The target was a PhoU domain-containing protein from Bacillaceae, possibly a single domain of a longer chain. The site was a helical surface on which nonpolar side chains lay among acidic, basic and small polar ones. The binder was a nanobody of 114 residues. All structures and binding outcomes described here were computed, not measured.

Target sequence: MQGEEKLIKALYLCGEDCSSTAIEAFAAANAGEIELAHKKLKEADDSYNCGRAIQLSIIKDTDGKGYREKVLAENYLLLAMNMNNMVREYVRSL

Starting nanobody sequence: QVQLVESGGGLVQAGGSLRLSCAASGSILSNQPIGWYRQAPGKQRELVAAIVTRRSTLYADSVKGRFTLSRDNAKNTVYLQMNSLKPEDTAVYYCNVNFGTSYWGQGTQVTVSS

A model of the two together, with the target as the first chain:
């Protein structure tokens, strides 16, 4: 139980870092720093991939309460990656 | 096939400092969470600190402000700087990848005397 709470929190941290880094990539691109923008997009990808590894480590025998918390955290991570993908397409359009 | 080698444990008086090292063989620290767990006698292993992403490090509440986890990618090594040590920090400290879902090393003993 205690270990799963920390894993769920870590999953949110991955999503937060992915989203924040994607926003920085967007800002870098708007400032004309395209190479920096691509670097930030890759860093956001890395944060998502760490989150995915954690997601695969969360066991499925969690009770109903833990399952709901797990699903919310997983959705947060997915939304963060969708945001990074949108920023990536924006950067490519420049 | 990652091998983790812990070092830096020992005996120290309360208020003192120690620095633990975890050197990883194989080349895949940058893509996976890495950190430290500890286990005191008669207690369950607990997370002490973990680098989750390049920007996010998770600490147990009991060690926040006293312990600092850092990474040297050139040496493929993570460090746990432990300051203001207390007797309740006495434990075997284990380096681990992926929050305890991967291989555990043998651990390094930290003993804090009053």

Residues are numbered sequentially along each chain, without a special antibody scheme. At the start, the nanobody's first binding loop, CDR1, rested Pro33 on the target's Cys50 and Ile54. CDR2 ran from the target's Lys9, Ala10 and Leu13 to a polar patch around Asp17, Thr21, Glu24 and Glu43. CDR3 reached the target's Leu7, Ala10, Ile54 and Ser57. Each round edited the best nanobody so far, called the baseline.

Round 1 changed Phe99 to Met, Thr101 to Asp and Ser102 to Gly, all in CDR3, and predicted binding got much better. Phe99 had packed on the target's Leu7, Ala10 and Ile54; Met kept Leu7 and Ile54. Asp101 still lay against the target's Ser57 but lacked the hydrogen bond made by Thr, and position 102 had no steady contact in either form. Flexible methionine may have fitted the nonpolar patch better than a rigid ring, but the contacts did not explain the gain. All three edits entered the baseline.

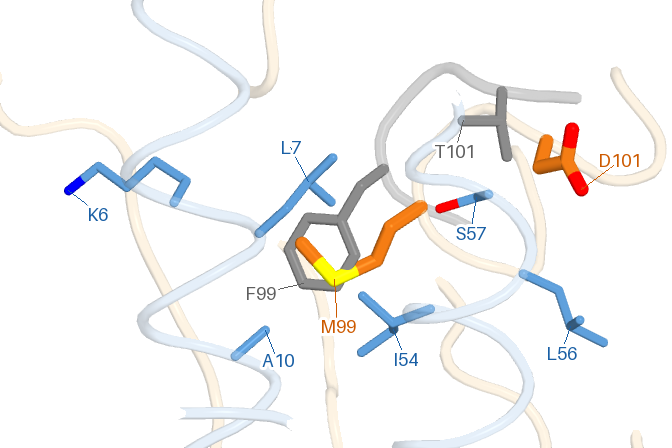
Phe99 to Met and Thr101 to Asp near the target's Leu7, Ile54 and Ser57, with old side chains gray, new ones orange and target residues blue. The close-ups each come from a single predicted structure, whose polar contacts are dashed; the discussion ignores those that don't recur across predictions.

In round 2, Tyr59 to Ser in CDR2 and Asp101 to Ser in CDR3 appeared to improve predicted binding. Position 59 kept its hydrogen bond to the target's Lys6, which used the backbone and so did not require the tyrosine ring. Asp101 had packed on the target's Ser57, whereas Ser only grazed it. Neither position gained a contact that could account for the improvement. Both edits were carried forward.

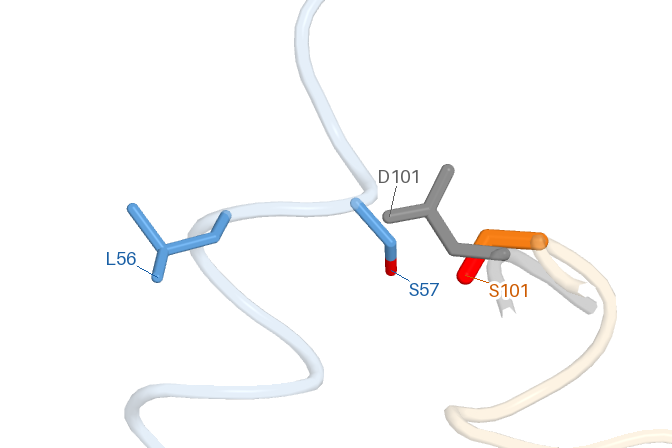
Asp101 to Ser beside the target's Leu56 and Ser57.

With Arg54 to Ser in CDR2 and Ser101 to Gly in CDR3, the binder of round 3 was predicted to hold the target more firmly. Arg54 had packed on the target's Glu43 and formed a salt bridge with Asp46; Ser made no steady contact. Gly101, like Ser, only brushed the target's Ser57. An exposed salt bridge can cost as much in lost hydration and side-chain freedom as it returns, which may be why this one was dispensable. This design became the baseline.

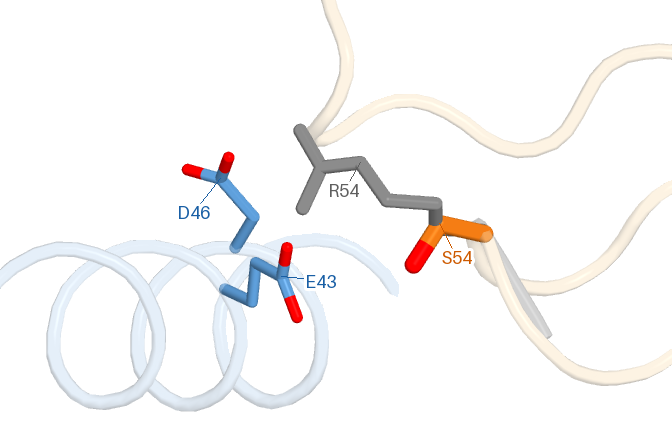
Arg54 to Ser near the target's Glu43 and Asp46.

When round 4 introduced Asn31 to Tyr in CDR1, with Leu58 to Gly and Ser59 to Thr in CDR2, predicted binding was greatly weakened. Asn31 had packed on the target's Asp46 and Asn49 and shared a backbone hydrogen bond with Cys50. Leu58 had covered the target's Lys9, Ala10 and Leu13, next to the bond from Ser59 to Lys6. The variant could not be placed reliably, so its contacts were unknown. Removing the leucine's nonpolar surface was one plausible cause. The edits were dropped.

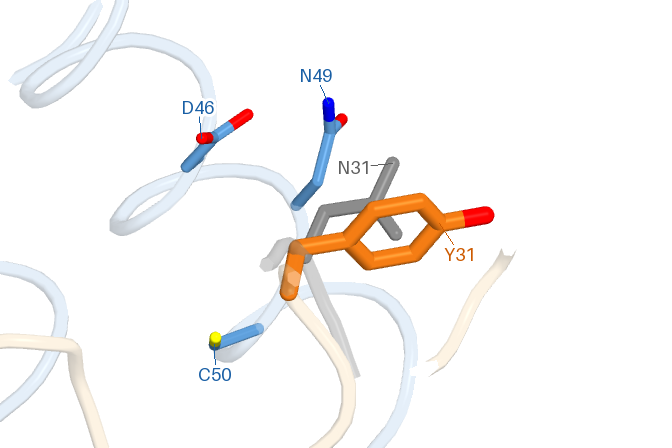
Asn31 to Tyr with the target's Asp46, Asn49 and Cys50.

As for round 5, with Ser30 to Asn in CDR1 and Asn98 to Ile in CDR3, predicted binding got much worse. Ser30 had hydrogen-bonded to the target's Asp46, but Asn made no steady contact. Asn98 had packed on the target's Ala53 and bonded through its backbone to Ser57; Ile lay on Leu7 instead. The backbone bonds from the binder's Asn31 and Ser59 also vanished, suggesting that the whole nanobody had shifted. The baseline stood.

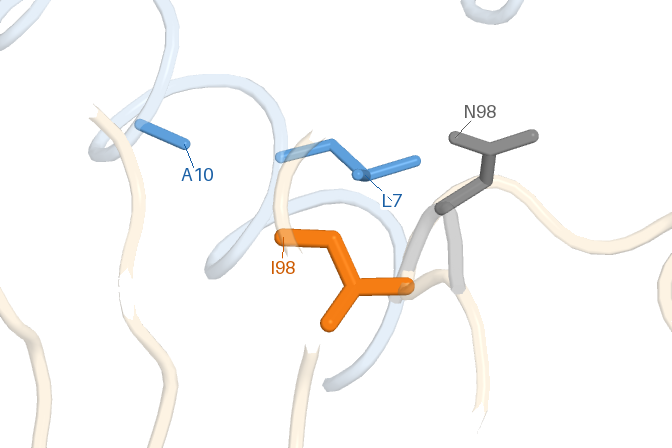
Asn98 to Ile near the target's Leu7 and Ala10, with the old binder laid onto the new pose.

In round 6, Asn31 to Asp and Leu58 to Phe appeared to impair predicted binding. Asp31 still packed on the target's Asp46 and Asn49, but it lost the bond to Cys50 and put a negative charge beside Asp46, where repulsion would be expected. Phe58 touched the target's Lys6 and Lys9, giving up the leucine's contacts with Ala10 and Leu13, and the binder's Ser59 lost its bond to Lys6. Either edit could have contributed, and neither was kept.

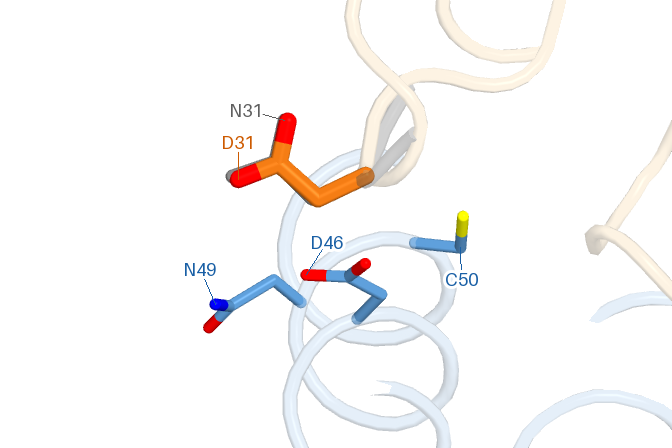
Asn31 to Asp beside the target's Asp46, Asn49 and Cys50.

With Leu58 to Phe and Asn98 to Arg, the binder of round 7 was predicted to hold the target far less firmly. Of the leucine's partners on the target, Phe58 retained only Lys9. Arg98 preserved the asparagine's contacts with the target's Ala53 and Ser57, yet the binder's Asn31 and Ser59 both lost their backbone bonds. The broad ring seemed a poor substitute for branched leucine, although the long, charged arginine may have added to the cost. Both edits were discarded.

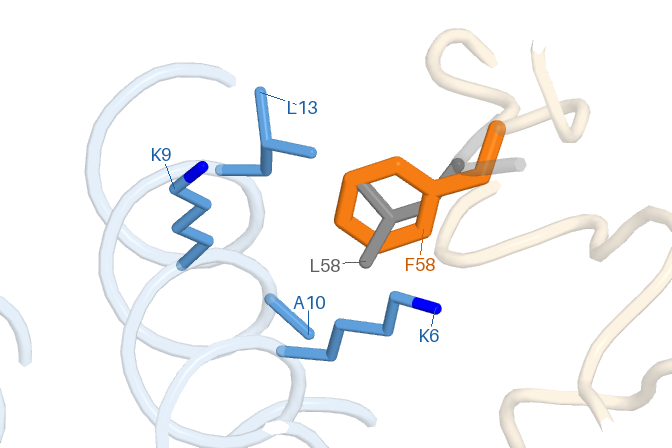
Leu58 to Phe with the target's Lys6, Lys9, Ala10 and Leu13.

When Asn31 to Ser and Asn98 to Asp were introduced in round 8, predicted binding was left essentially unchanged. Ser31 packed only on the target's Asp46, without the Asn49 contact or the Cys50 bond, so that bond was apparently not essential. Asp98, close to asparagine in shape, kept the contacts with the target's Ala53 and Ser57. New packing by the binder's Thr53 on Cys50 and Met99 on Ala10 may have offset the losses. The baseline was retained.

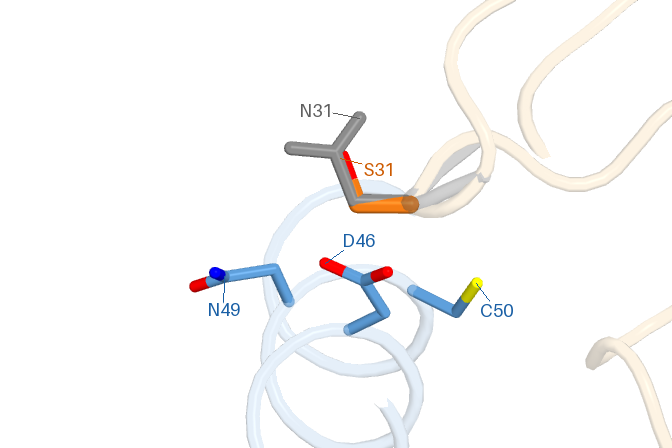
Asn31 to Ser near the target's Asp46, Asn49 and Cys50.

Round 9 paired Asn31 to Lys with Leu58 to Phe, and predicted binding got worse. Despite its positive charge, Lys31 formed no salt bridge with the target's Asp46 and merely skimmed Asn49, Cys50 and Ala53. Phe58 left the leucine's patch and only grazed the target's Lys6. As in the earlier designs with Phe58, the binder's Ser59 lost its backbone bond, suggesting that the ring displaced this stretch of CDR2. Neither edit was adopted.

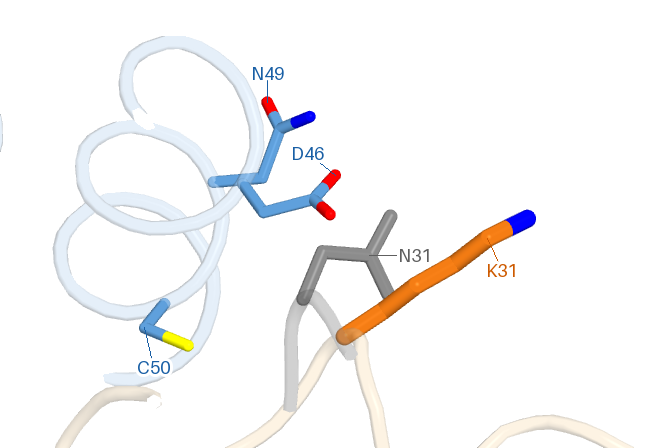
Asn31 to Lys with the target's Asp46, Asn49 and Cys50.

In round 10, Ser30 to Gly, Ser59 to Leu and Asn98 to Tyr appeared to impair predicted binding severely. Gly30 had no hydroxyl to offer the target's Asp46, Leu59 no longer bonded to Lys6, and Tyr98 stayed on Ala53 but lost the bond to Ser57. Polar attachments thus failed in all three loops, and the blame could not be assigned to one edit. The baseline was unchanged.

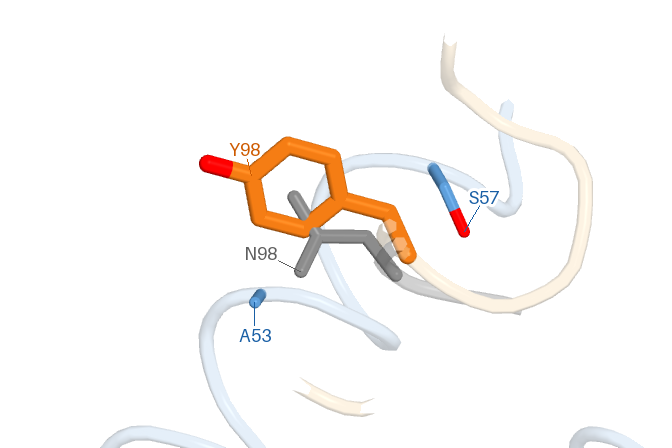
Asn98 to Tyr beside the target's Ala53 and Ser57.

With Ser30 to Ala and Pro33 to Arg, both in CDR1, the binder of round 11 was predicted to grip the target much less firmly. Ala30 could not replace the serine's bond to the target's Asp46. Pro33 had packed on the target's Cys50 and Ile54, whereas Arg kept only Cys50, and the binder's Asn31 lost its hold on Asp46 and Cys50. Compact, rigid proline probably suited this nonpolar spot and helped to shape the loop. The edits were rejected.

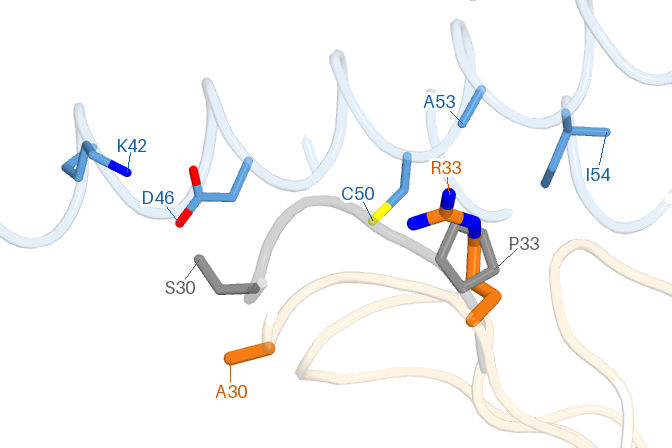
Pro33 to Arg and Ser30 to Ala near the target's Asp46, Cys50 and Ile54.

When round 12 introduced Ser30 to Lys and Asn98 to Met, predicted binding was sharply weakened. Lys30 made no steady contact, although serine's partner, the target's Asp46, carried the opposite charge. Met98 left the target's Ala53 and Ser57 for Leu7, while the binder's Met99 lost Leu7 and picked up Ala53. This resembled round 5, and suggested that a nonpolar side chain at 98 could draw CDR3 out of position. The baseline stayed in place.

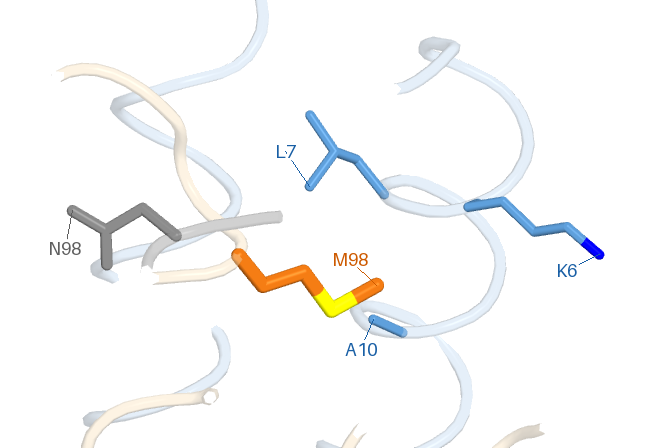
Asn98 to Met near the target's Lys6, Leu7 and Ala10, with the old binder laid onto the new pose.

For round 13, which changed Arg55 to Val and Leu58 to Lys in CDR2, predicted binding got far worse. Arg55 had hydrogen-bonded to the target's Thr21 and formed salt bridges with Glu24 and Glu43, despite the like charge of Lys40 nearby. Valine could offer neither interaction, and Lys58 put a positive charge where leucine had packed on the target's Lys9, Ala10 and Leu13. No dependable model of the complex emerged, so these explanations remained inferences. The edits were set aside.

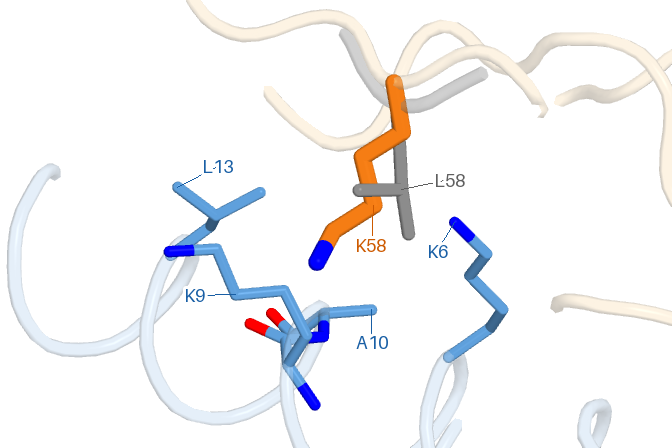
Leu58 to Lys near the target's Lys9, Ala10 and Leu13, with the variant laid onto the earlier design's pose.

In round 14, Pro33 to Lys and Arg55 to Asn appeared to impair predicted binding heavily. Again the variant had no reliable placement. Lysine brought a charge to the position that had rested on the target's Cys50 and Ile54, while asparagine lacked the reach and charge with which Arg55 had engaged Glu24 and Glu43. Either change might have been enough, and neither was carried forward.

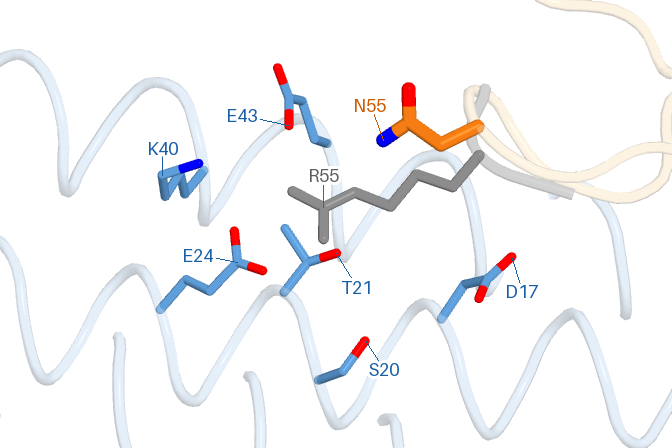
Arg55 to Asn near the target's Thr21, Glu24 and Glu43, with the variant laid onto the earlier design's pose.

With Ser30 to Tyr, Pro33 to Ile and Met99 to Leu, the binder of round 15 was predicted to hold the target less firmly. Tyr30 kept a hydrogen bond to the target's Asp46 and added one to Lys42, and Ile33 preserved the packing on Cys50 and Ile54. Leu99, however, touched the target's Leu7 without reaching Ile54, and the binder's Asn31 and Ser59 lost their backbone bonds. The local gains apparently did not make up for a poorer overall fit. The baseline remained.

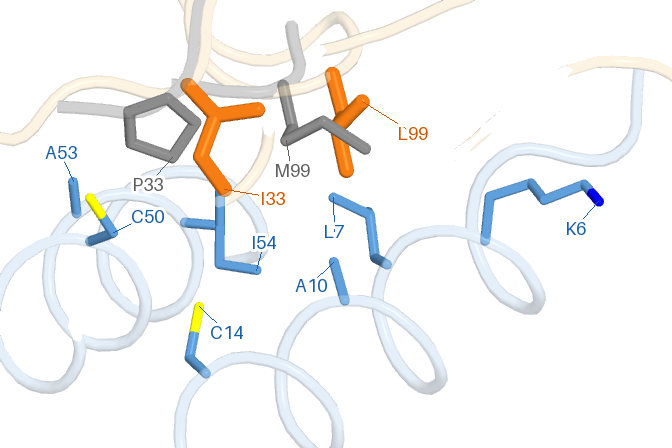
Met99 to Leu and Pro33 to Ile with the target's Leu7, Cys50 and Ile54.

When Asn31 to Ser in CDR1 and Val52 to Ile in CDR2 were introduced in round 16, predicted binding stayed about where it was. Ser31 only brushed the target's Asp46, Asn49 and Cys50, all of which asparagine had engaged. Ile52 kept the valine's contact with the target's Ala10 and extended to Leu13. The site seemed to have room for the extra carbon, but the pair brought no clear advantage and was not kept.

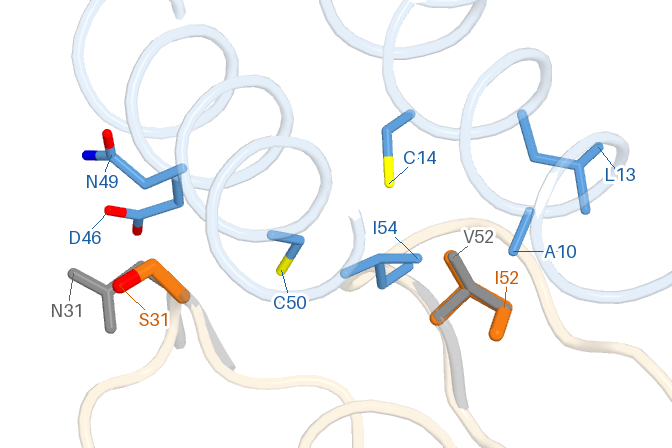
Val52 to Ile and Asn31 to Ser near the target's Ala10, Leu13, Asp46 and Cys50.

In round 17, which changed Ser56 to Ile in CDR2 and Asn98 to Ser, predicted binding got much worse. Ser56 had packed on the target's Leu13 and hydrogen-bonded to Asp17; Ile touched both but set a nonpolar group against the carboxylate. The binder's Arg55 gained a salt bridge with Asp17 while losing that with Glu43 and its packing on Thr21. Ser98 kept the contacts with the target's Ala53 and Ser57, so the disturbed CDR2 network was the likelier cause. These edits were dropped.

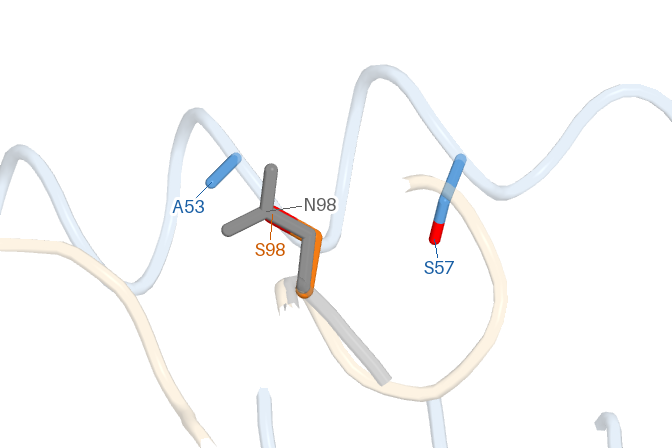
Asn98 to Ser beside the target's Ala53 and Ser57.

The best design overall came from round 3. It carried Arg54 to Ser, Tyr59 to Ser, Phe99 to Met, Thr101 to Gly and Ser102 to Gly. Its interface was modelled with confidence, and its predicted binding was far better than that of the starting nanobody.

Final nanobody sequence: QVQLVESGGGLVQAGGSLRLSCAASGSILSNQPIGWYRQAPGKQRELVAAIVTSRSTLSADSVKGRFTLSRDNAKNTVYLQMNSLKPEDTAVYYCNVNMGGGYWGQGTQVTVSS

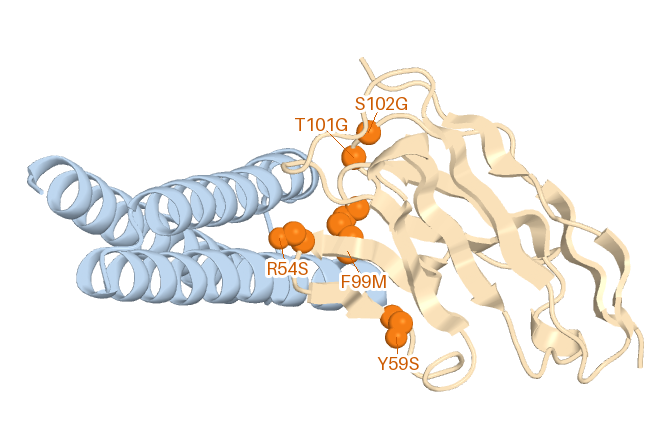
The whole final complex, with the target pale blue, the binder pale orange and side chains that differ from the start as orange spheres.

Because edits always came in groups, the lessons for single positions were inferences. The predictions favored a nonpolar core of modest side chains: the binder's Pro33 on the target's Cys50 and Ile54, Val or Ile at 52 on Ala10, Leu58 on Lys9, Ala10 and Leu13, and Met99 on Leu7 and Ile54. The framework's Leu47 added packing on the target's Lys6.

Around that core, they favored short hydroxyl side chains facing the target's acids, with the binder's Ser30 bonded to Asp46, and Thr53 and Ser56 bonded to Asp17. A long, positive Arg55 served the target's Thr21, Glu24 and Glu43. The binder's backbone at 59 and 98 held the target's Lys6 and Ser57. Asn or Ser suited binder position 31, Asn or Asp suited 98, and small residues sufficed at 54, 59, 101 and 102.

The predictions disfavored designs that replaced the binder's Ser30, Arg55 or Leu58, put a charge at 31 or 33, made 56 nonpolar, or placed a large or nonpolar side chain at 98.